# Nanobody variants against the ribonuclease P protein

The target was the ribonuclease P protein component from Microbacteriaceae.

Target sequence: MLARAHRVTSGDDYRAAVRRGARAGVPGVVVSALARNDPSSPTRFGFIVSKRVGVAVVRNRMRRRLKSISLELLDEVPTGYDIVFRMLPESAAFDFATLRDRARAASASALRRSRSAVNA

Starting nanobody, numbered sequentially: QLQLVESGGGLVQPGGSLRLSCEASGFISGPSSNGWYRQAPGKQRELVAYIGTAIAERYADSVKGRFTISRDNAKNTVYLQMNSLRPEDTAIYYCAKFVASRSGTVTTYWGKGTPVTVSS

The two are predicted to dock like this:
Amino acid sequence: MLARAHRVTSGDDYRAAVRRGARAGVPGVVVSALARNDPSSPTRFGFIVSKRVGVAVVRNRMRRRLKSISLELLDEVPTGYDIVFRMLPESAAFDFATLRDRARAASASALRRSRSAVNA
Amino acid sequence: QLQLVESGGGLVQPGGSLRLSCEASGFISGPSSNGWYRQAPGKQRELVAYIGTAIAERYADSVKGRFTISRDNAKNTVYLQMNSLRPEDTAIYYCAKFVASRSGTVTTYWGKGTPVTVSS
């Protein structure tokens, strides 16, 4: 079970991750990864599941599956980031293995992009 | 209890290089992230480099392109390769380890520091 300390809970934090985070996507999954100001802060996960993914039961199952995948990612990036998953309608057809592989691939890509951002 | 020991500091000329090491010994519980911080006289301690996994790195703007953080999990050691050193890099360098539990508790461990002096 993903603890509350590892969840993005405020709308402002969701907006910050989406607007300022490094973004990467694969079919069905977009990830935004934002470095937290304090790198010792626990990594947090957020979930944006479109109504087009399905009815409430389907969307709640998607969130449960993503929380499970987020626990795996904590072993790799335990502190320092806000990571927001945005699930697109195509993801409704994913089995767990496909969801896991795509969520992890998009997360890895977003984290790599977060380290190379350049500002003028 | 976890102990961090830094090594590799010293006196170096401008343009030179140093490689800092931070070896962890003792009991390590759970996944961890690592950082290098520095503190010059009269200044606040600042983040220099951070590594969550091999793919989740970030750097202070002042050191980008010159410093590289890496880690060797088999040796429980984190490295900071410092190239093209400048007098403003003079500081005491501290390694930090952030150990995160699944419950969201983050414990921070600090080394005692290794001094780096860059002068002609």
């Amino acid at each position: 079970m993903l603890a509350r300390a590892h969840r993005v809970t405020s709308g402002d934090d969701y907006r910050a991750a989406v607007r300022r985070g490094a973004r990467a996507g694969v079919p069905g999954v977009v990830v935004s990864a934002l470095a937290r100001n304090d790198p010792s802060s626990p990594t947090r996960f957020g979930f944006i599941v479109s109504k087009r993914v399905g009815v409430a039961v389907v969307r709640n199952r998607m969130r449960r599956r993503l929380k499970s995948i987020s626990l795996e990612l904590l072993d790799e990036v335990p502190t320092g980031y806000d990571i927001v998953f945005r699930m697109l309608p195509e993801s409704a057809a994913f089995d767990f293995a496909t969801l896991r592989d795509r969520a992890r691939a998009a997360s890895a890509s977003a984290l790599r992009r977060s380290r190379s951002a350049v500002n003028a | 209890q976890l102990q961090l020991v830094e090594s590799g500091g010293g006196l170096v000329q401008p343009g030179g290089s140093l490689r800092l090491s931070c070896e962890a010994s003792g009991f390590i519980s759970g996944p961890s992230s690592n950082g290098w911080y520095r503190q010059a006289p009269g200044k606040q301690r600042e983040l220099v480099a951070y590594i969550g996994t091999a793919i989740a790195e970030r750097y202070a703007d002042s050191v980008k392109g010159r410093f590289t953080i890496s880690r060797d999990n088999a040796k429980n050691t984190v490295y900071l390769q410092m190239n093209s050193l400048r007098p403003e890099d003079t500081a005491i360098y501290y390694c930090a380890k952030f150990v995160a539990s699944r419950s969201g508790t983050v414990t921070t461990y600090w080394g005692k520091g290794t001094p780096v002096t860059v002068s002609s």

All structures and effects on binding here were a prediction model's estimates, presumably reasonable but never measured.

## T to S at position 53

In the binder's CDR2, T53 rested against target E76 and V77. After the swap to S, the binder likely bound tighter, and this candidate became the incumbent. S53 kept only the E76 contact, while binder R58 reached target Y81. Removing a methyl group may have let the loop settle differently.

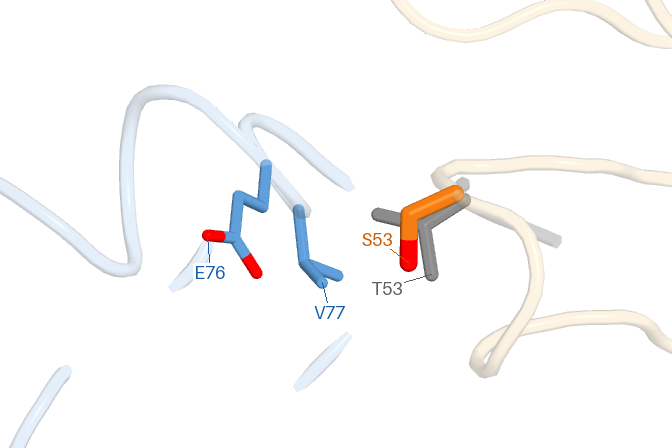
T to S at position 53 beside target E76 and V77, with the old side chain gray, the new one orange and target residues blue. Throughout, dashed lines are the polar contacts of just the one model drawn; only those that persist from model to model count as bonds in the text.

## E to I at position 57

Binder E57, in CDR2, lay against target R115 and formed a salt bridge with it. The swap to I was rated as probably a far better binder and was carried forward. I57 still leaned on R115, although binder S53 lost its contact with target E76. A hydrophobic group against the arginine's aliphatic stem may have been worth more than the charge pair.

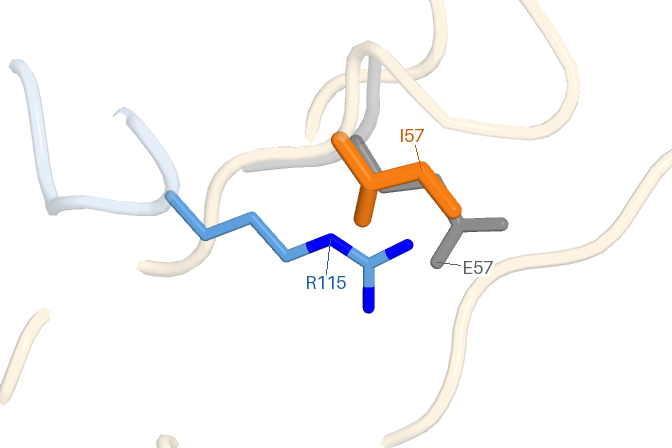
E to I at position 57, with target R115.

## S to A at position 33, A to E at 54, F to P at 98

Binder S33 (CDR1) hydrogen-bonded to target T79, A54 (CDR2) grazed target R115, and F98 (CDR3) covered target P39 and S40. According to the model, these swaps likely diminished binding, so the incumbent stayed.

A33 met target P78, E54 remained peripheral, and P98 lay on target P78 and T79. Binder A56 gained target L111, but binder P31 lost target D75 and P78, and binder Y50 lost target P39. No single swap could be blamed.

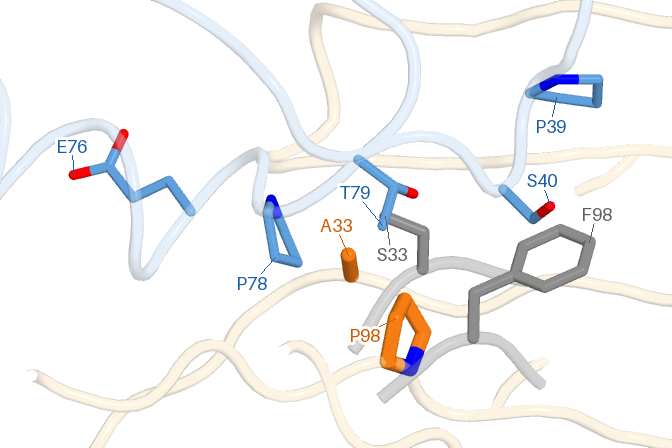
F to P at position 98 and S to A at 33, with target P39, S40, E76, P78 and T79.

## P to R at position 31

Binder P31, in CDR1, sat against target D75 and P78. With R there, the binder likely bound far more loosely, and the swap was dropped. R31 ran along target L74, D75 and E76 but missed P78. The nearby acidic residues apparently did not make up for losing proline's compact, rigid fit.

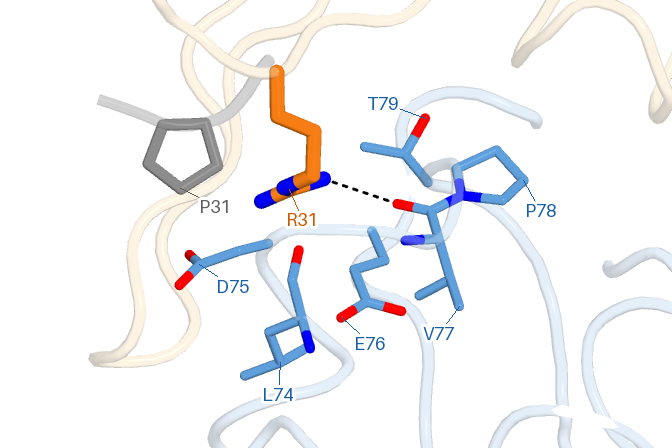
P to R at position 31, with target residues L74 through T79.

## I to D at position 57

Binder I57 leaned on target R115. The D candidate was judged probably a far worse binder and was set aside. D57 made a salt bridge to R115, and its backbone hydrogen-bonded to target N119, but binder A56, R58 and G104 lost contacts with target V77, Y81 and H6, respectively. Both acids had now trailed isoleucine, suggesting that nonpolar contact mattered more here than complementary charge.

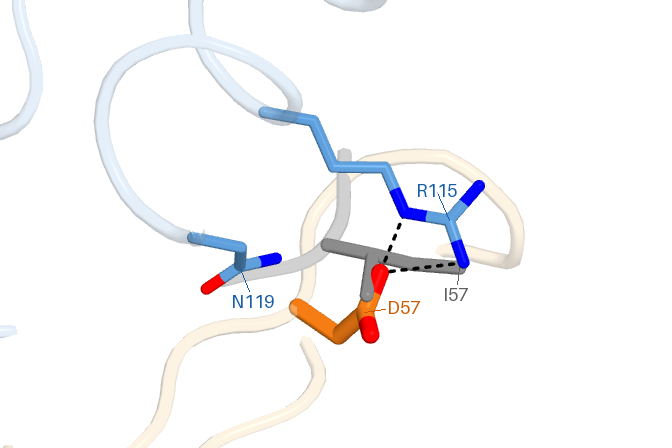
I to D at position 57, with target R115 and N119.

## R to T at position 58

Binder R58, in CDR2, lay across target A35 and Y81 and hydrogen-bonded to the backbone of target R36 and G80. By the model's account, the swap to T likely diminished binding greatly, and it was not kept. T58 only brushed Y81, the binder shifted, and its I57 came off target R115. Threonine was probably too short to reach the backbone that arginine had held.

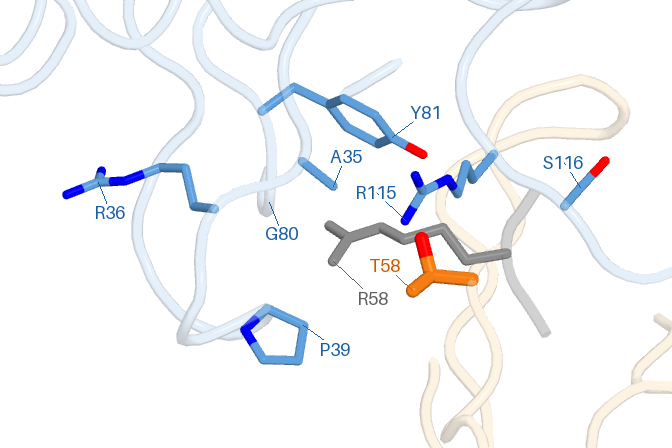
R to T at position 58, with target residues including A35, R36, G80, Y81 and R115.

## R to N at position 58

This candidate replaced the same arginine, which linked the binder to target A35, R36, G80 and Y81. After the swap to N, binding was predicted to be much looser, and the incumbent stood. N58 found no stable partner, and the binder moved on the target. Asparagine can donate hydrogen bonds, so the missing feature may have been arginine's reach or charge.

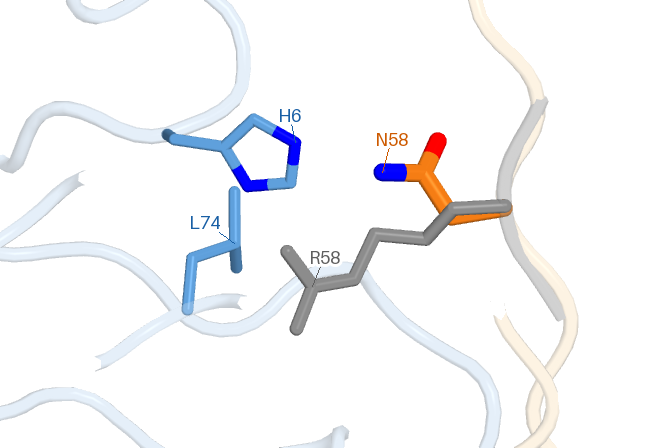
R to N at position 58, with the incumbent overlaid on the candidate's pose and target H6 and L74 drawn.

## I to T at position 57, Y to T at 59, F to I at 98

Binder I57 touched target R115, Y59 (CDR2) skimmed target V118, and F98 covered target P39 and S40. The combination came out as probably a far worse binder and was discarded.

Both threonines made only glancing contact, and I98 sat on target S40 and T79. Binder R58 lost target Y81, and binder V106 lost target T79. Smaller side chains may have thinned the interface, though their effects were not separable.

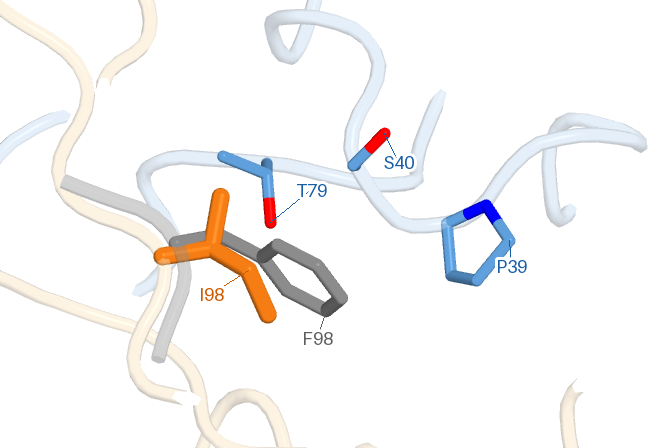
F to I at position 98, with target P39, S40 and T79.

## S to R at position 33

Binder S33 hydrogen-bonded to target T79. The model indicated that R likely weakened binding severely, so serine stayed. The candidate could not be placed reliably on the target. One possible reason was that arginine needed more room than this closely apposed position offered.

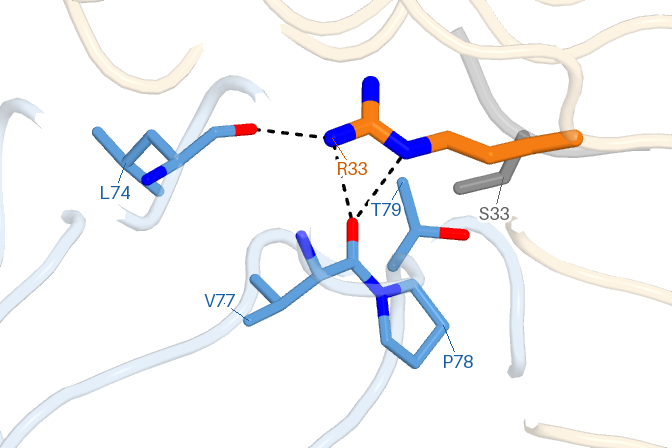
S to R at position 33, with target L74, V77, P78 and T79.

## I to P at position 57

Binder I57 rested on target R115. After the swap to P, the binder likely held far more loosely, and the incumbent was unchanged. The model settled on no dependable arrangement. Although nonpolar, proline restricts the backbone and lacks an amide hydrogen, which may have distorted CDR2.

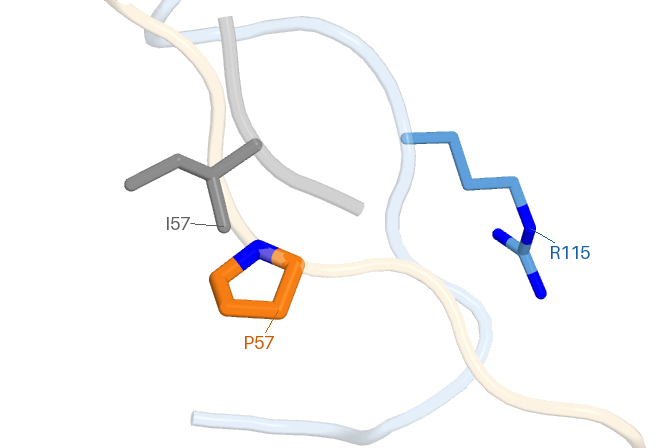
I to P at position 57, with target R115.

## R to L at position 58

Binder R58 contacted target A35 and Y81 and bonded to the target backbone at R36 and G80. The L candidate ranked as probably a much poorer binder and was dropped. Its placement was too uncertain to read contacts from. Together with T and N, it suggested that neither polarity nor hydrophobic bulk alone could replace a long side chain with a charged, hydrogen-bonding tip.

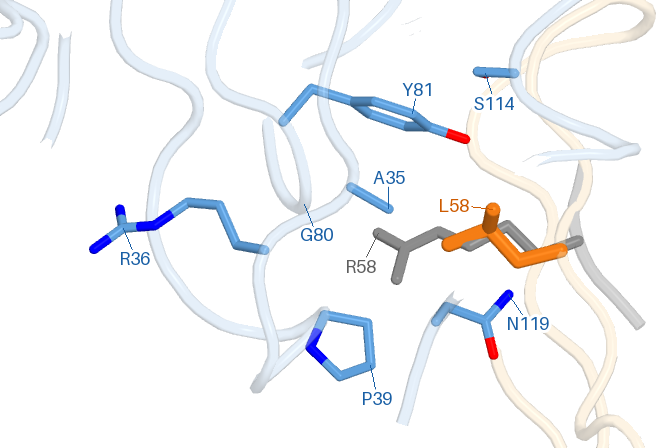
R to L at position 58, with target residues including A35, R36, G80 and Y81.

## S to I at position 53, I to F at 55, A to N at 100

Binder S53 grazed target E76 and V77, I55 (CDR2) nestled against the target helix at A108, L111 and R112, and A100 (CDR3) touched target P78. Going by the model, these swaps likely reduced binding sharply, and none was kept.

In a shifted pose, I53 met target P78 and F55 merely skimmed target R115. N100 touched target L74 and T79 and hydrogen-bonded to the target backbone at T43, V77 and P78. Binder P31, S33 and A56 lost their holds on target P78, T79 and V77, which may have outweighed the new bonds.

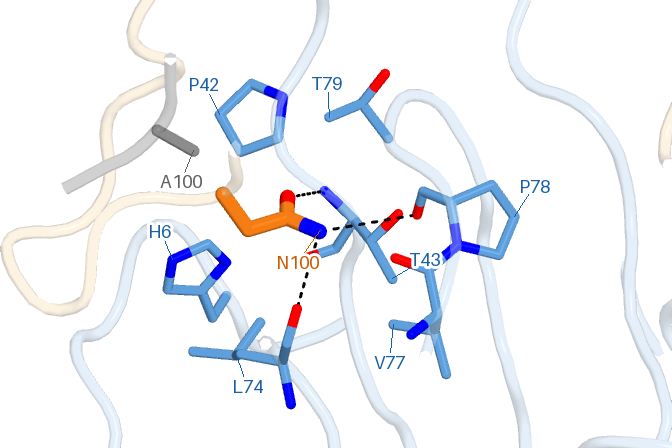
A to N at position 100, with target residues including T43, L74, V77, P78 and T79.

## G to E at position 104

The backbone of binder G104, in CDR3, hydrogen-bonded to target H6. With E in its place, the binder likely bound much more weakly, so glycine remained. E104 touched target A5 instead, and binder S101 also lost its backbone bond to H6. Glycine may have allowed a loop shape that glutamate could not adopt.

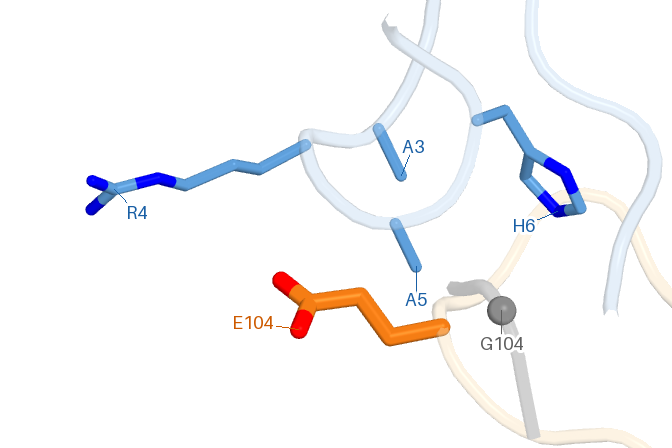
G to E at position 104, with target A3, R4, A5 and H6.

## S to A at position 33, A to E at 54, A to L at 100

Binder S33 bonded to target T79, A54 brushed target R115, and A100 touched target P78. This candidate was rated as probably a better binder and became the incumbent with all three swaps.

A33 lay on target P78, E54 stayed marginal near target R112 and R115, and L100 spanned target H6, L74 and P78. Binder P31 gained target L74, and binder S53 hydrogen-bonded to the backbone of target E76. In exchange, binder S101 lost its bond to target H6, and binder R102 lost target L71 and its salt bridge to target D75.

The same swaps at 33 and 54 had fared worse alongside P98, which pointed to L100 helping, P98 hurting, or both. Leucine plausibly covered nonpolar surface that alanine could not reach.

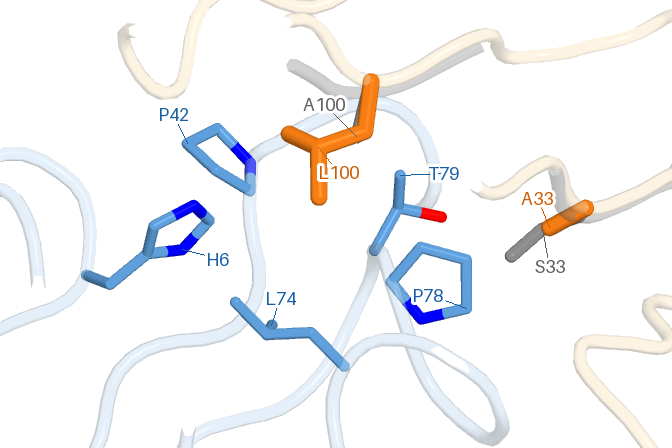
A to L at position 100 and S to A at 33, with target H6, P42, L74, P78 and T79.

## Y to D at position 50, G to Y at 52, T to N at 108

Binder Y50 (CDR2) lay against target P39 and Y81 and hydrogen-bonded to the side chain and backbone of target T79. Binder G52 (CDR2) skimmed target D75, E76 and P78, and binder T108 (CDR3) grazed target S40. From the model's output, the swaps likely diminished binding greatly, and they were discarded. No trustworthy complex emerged. Losing the ring at 50 or crowding 52 could have contributed, but neither was tested alone.

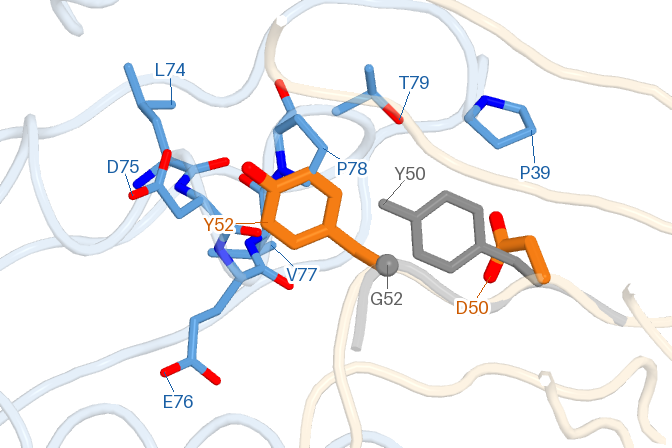
G to Y at position 52 and Y to D at 50, overlaid on the incumbent's pose, with target P39 and L74 through T79.

## I to Y at position 57, R to E at 58, L to Q at 100

Binder I57 touched target R115, R58 held target A35, R36 and G80, and L100 covered target H6, L74 and P78. After these swaps, the binder likely bound far more loosely, and the incumbent stayed. The model could not position it with confidence. This matched the earlier replacements of R58, though the other swaps may also have mattered.

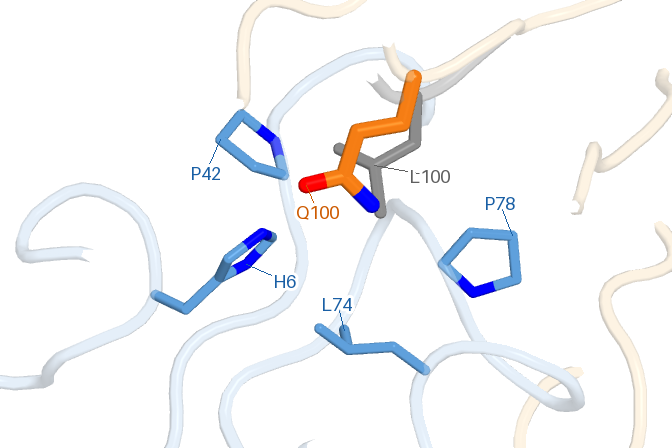
L to Q at position 100, overlaid on the incumbent's pose, with target H6, P42, L74 and P78.

## P to D at position 31, S to I at 32, I to Q at 55

Binder P31 sat on target L74, D75 and P78, S32 (CDR1) brushed target P78, and I55 lay against target E76, A108 and L111. The candidate was judged probably a far worse binder and was not kept. Its binding geometry was unresolved, so contacts could not explain the result. An acid near target D75 and a polar group against the target helix were both plausible costs.

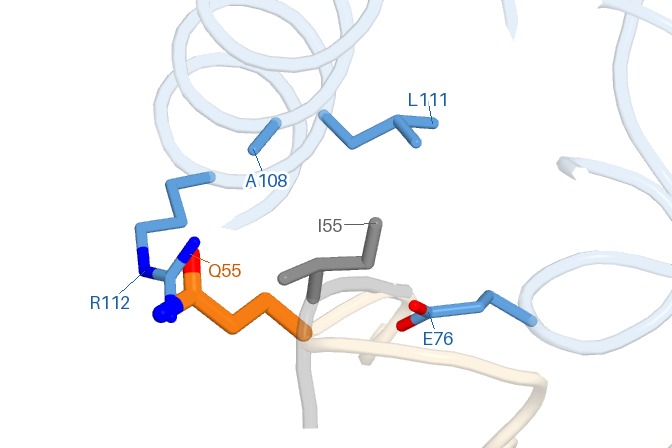
I to Q at position 55, overlaid on the incumbent's pose, with target E76, A108, L111 and R112.

## The resulting design

The best design carried S to A at position 33, T to S at 53, A to E at 54, E to I at 57 and A to L at 100. It was predicted to bind far better than the start, with a confidently modelled interface.

Final sequence: QLQLVESGGGLVQPGGSLRLSCEASGFISGPSANGWYRQAPGKQRELVAYIGSEIAIRYADSVKGRFTISRDNAKNTVYLQMNSLRPEDTAIYYCAKFVLSRSGTVTTYWGKGTPVTVSS

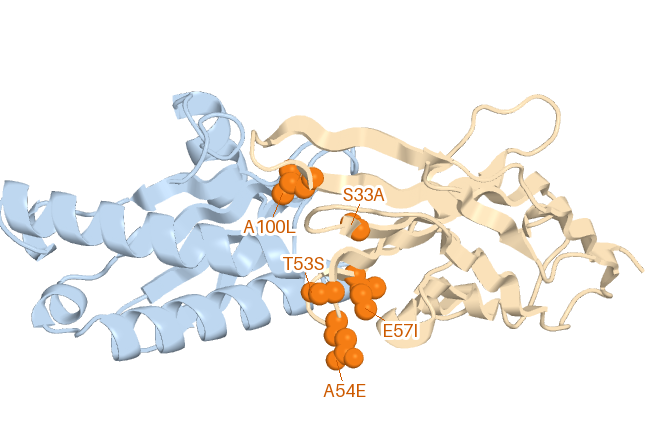
The whole final complex, with the target pale blue, the binder pale orange and side chains that differ from the start as orange spheres.

## What the predictions favored

The predictions favored nonpolar cover around target P78: proline at binder position 31, a small residue at 33 and leucine at 100, though A33 and L100 were never tested alone. Binder Y50, F98 and V106 covered the target loops around P39 and T79, with Y50 adding hydrogen bonds, but their individual importance was not isolated.

In CDR2, the clearest preferences were arginine at 58, reaching the target backbone at R36 and G80, and isoleucine at 57, against target R115. Serine was preferred to threonine at 53, and binder I55 supplied aliphatic contact with the target helix.

The predictions argued against acids or proline at binder position 57, shorter side chains at 58, arginine at 31 or 33, and glutamate in place of G104. Salt bridges were a poor guide, since the best design had given up those to target R115 and D75.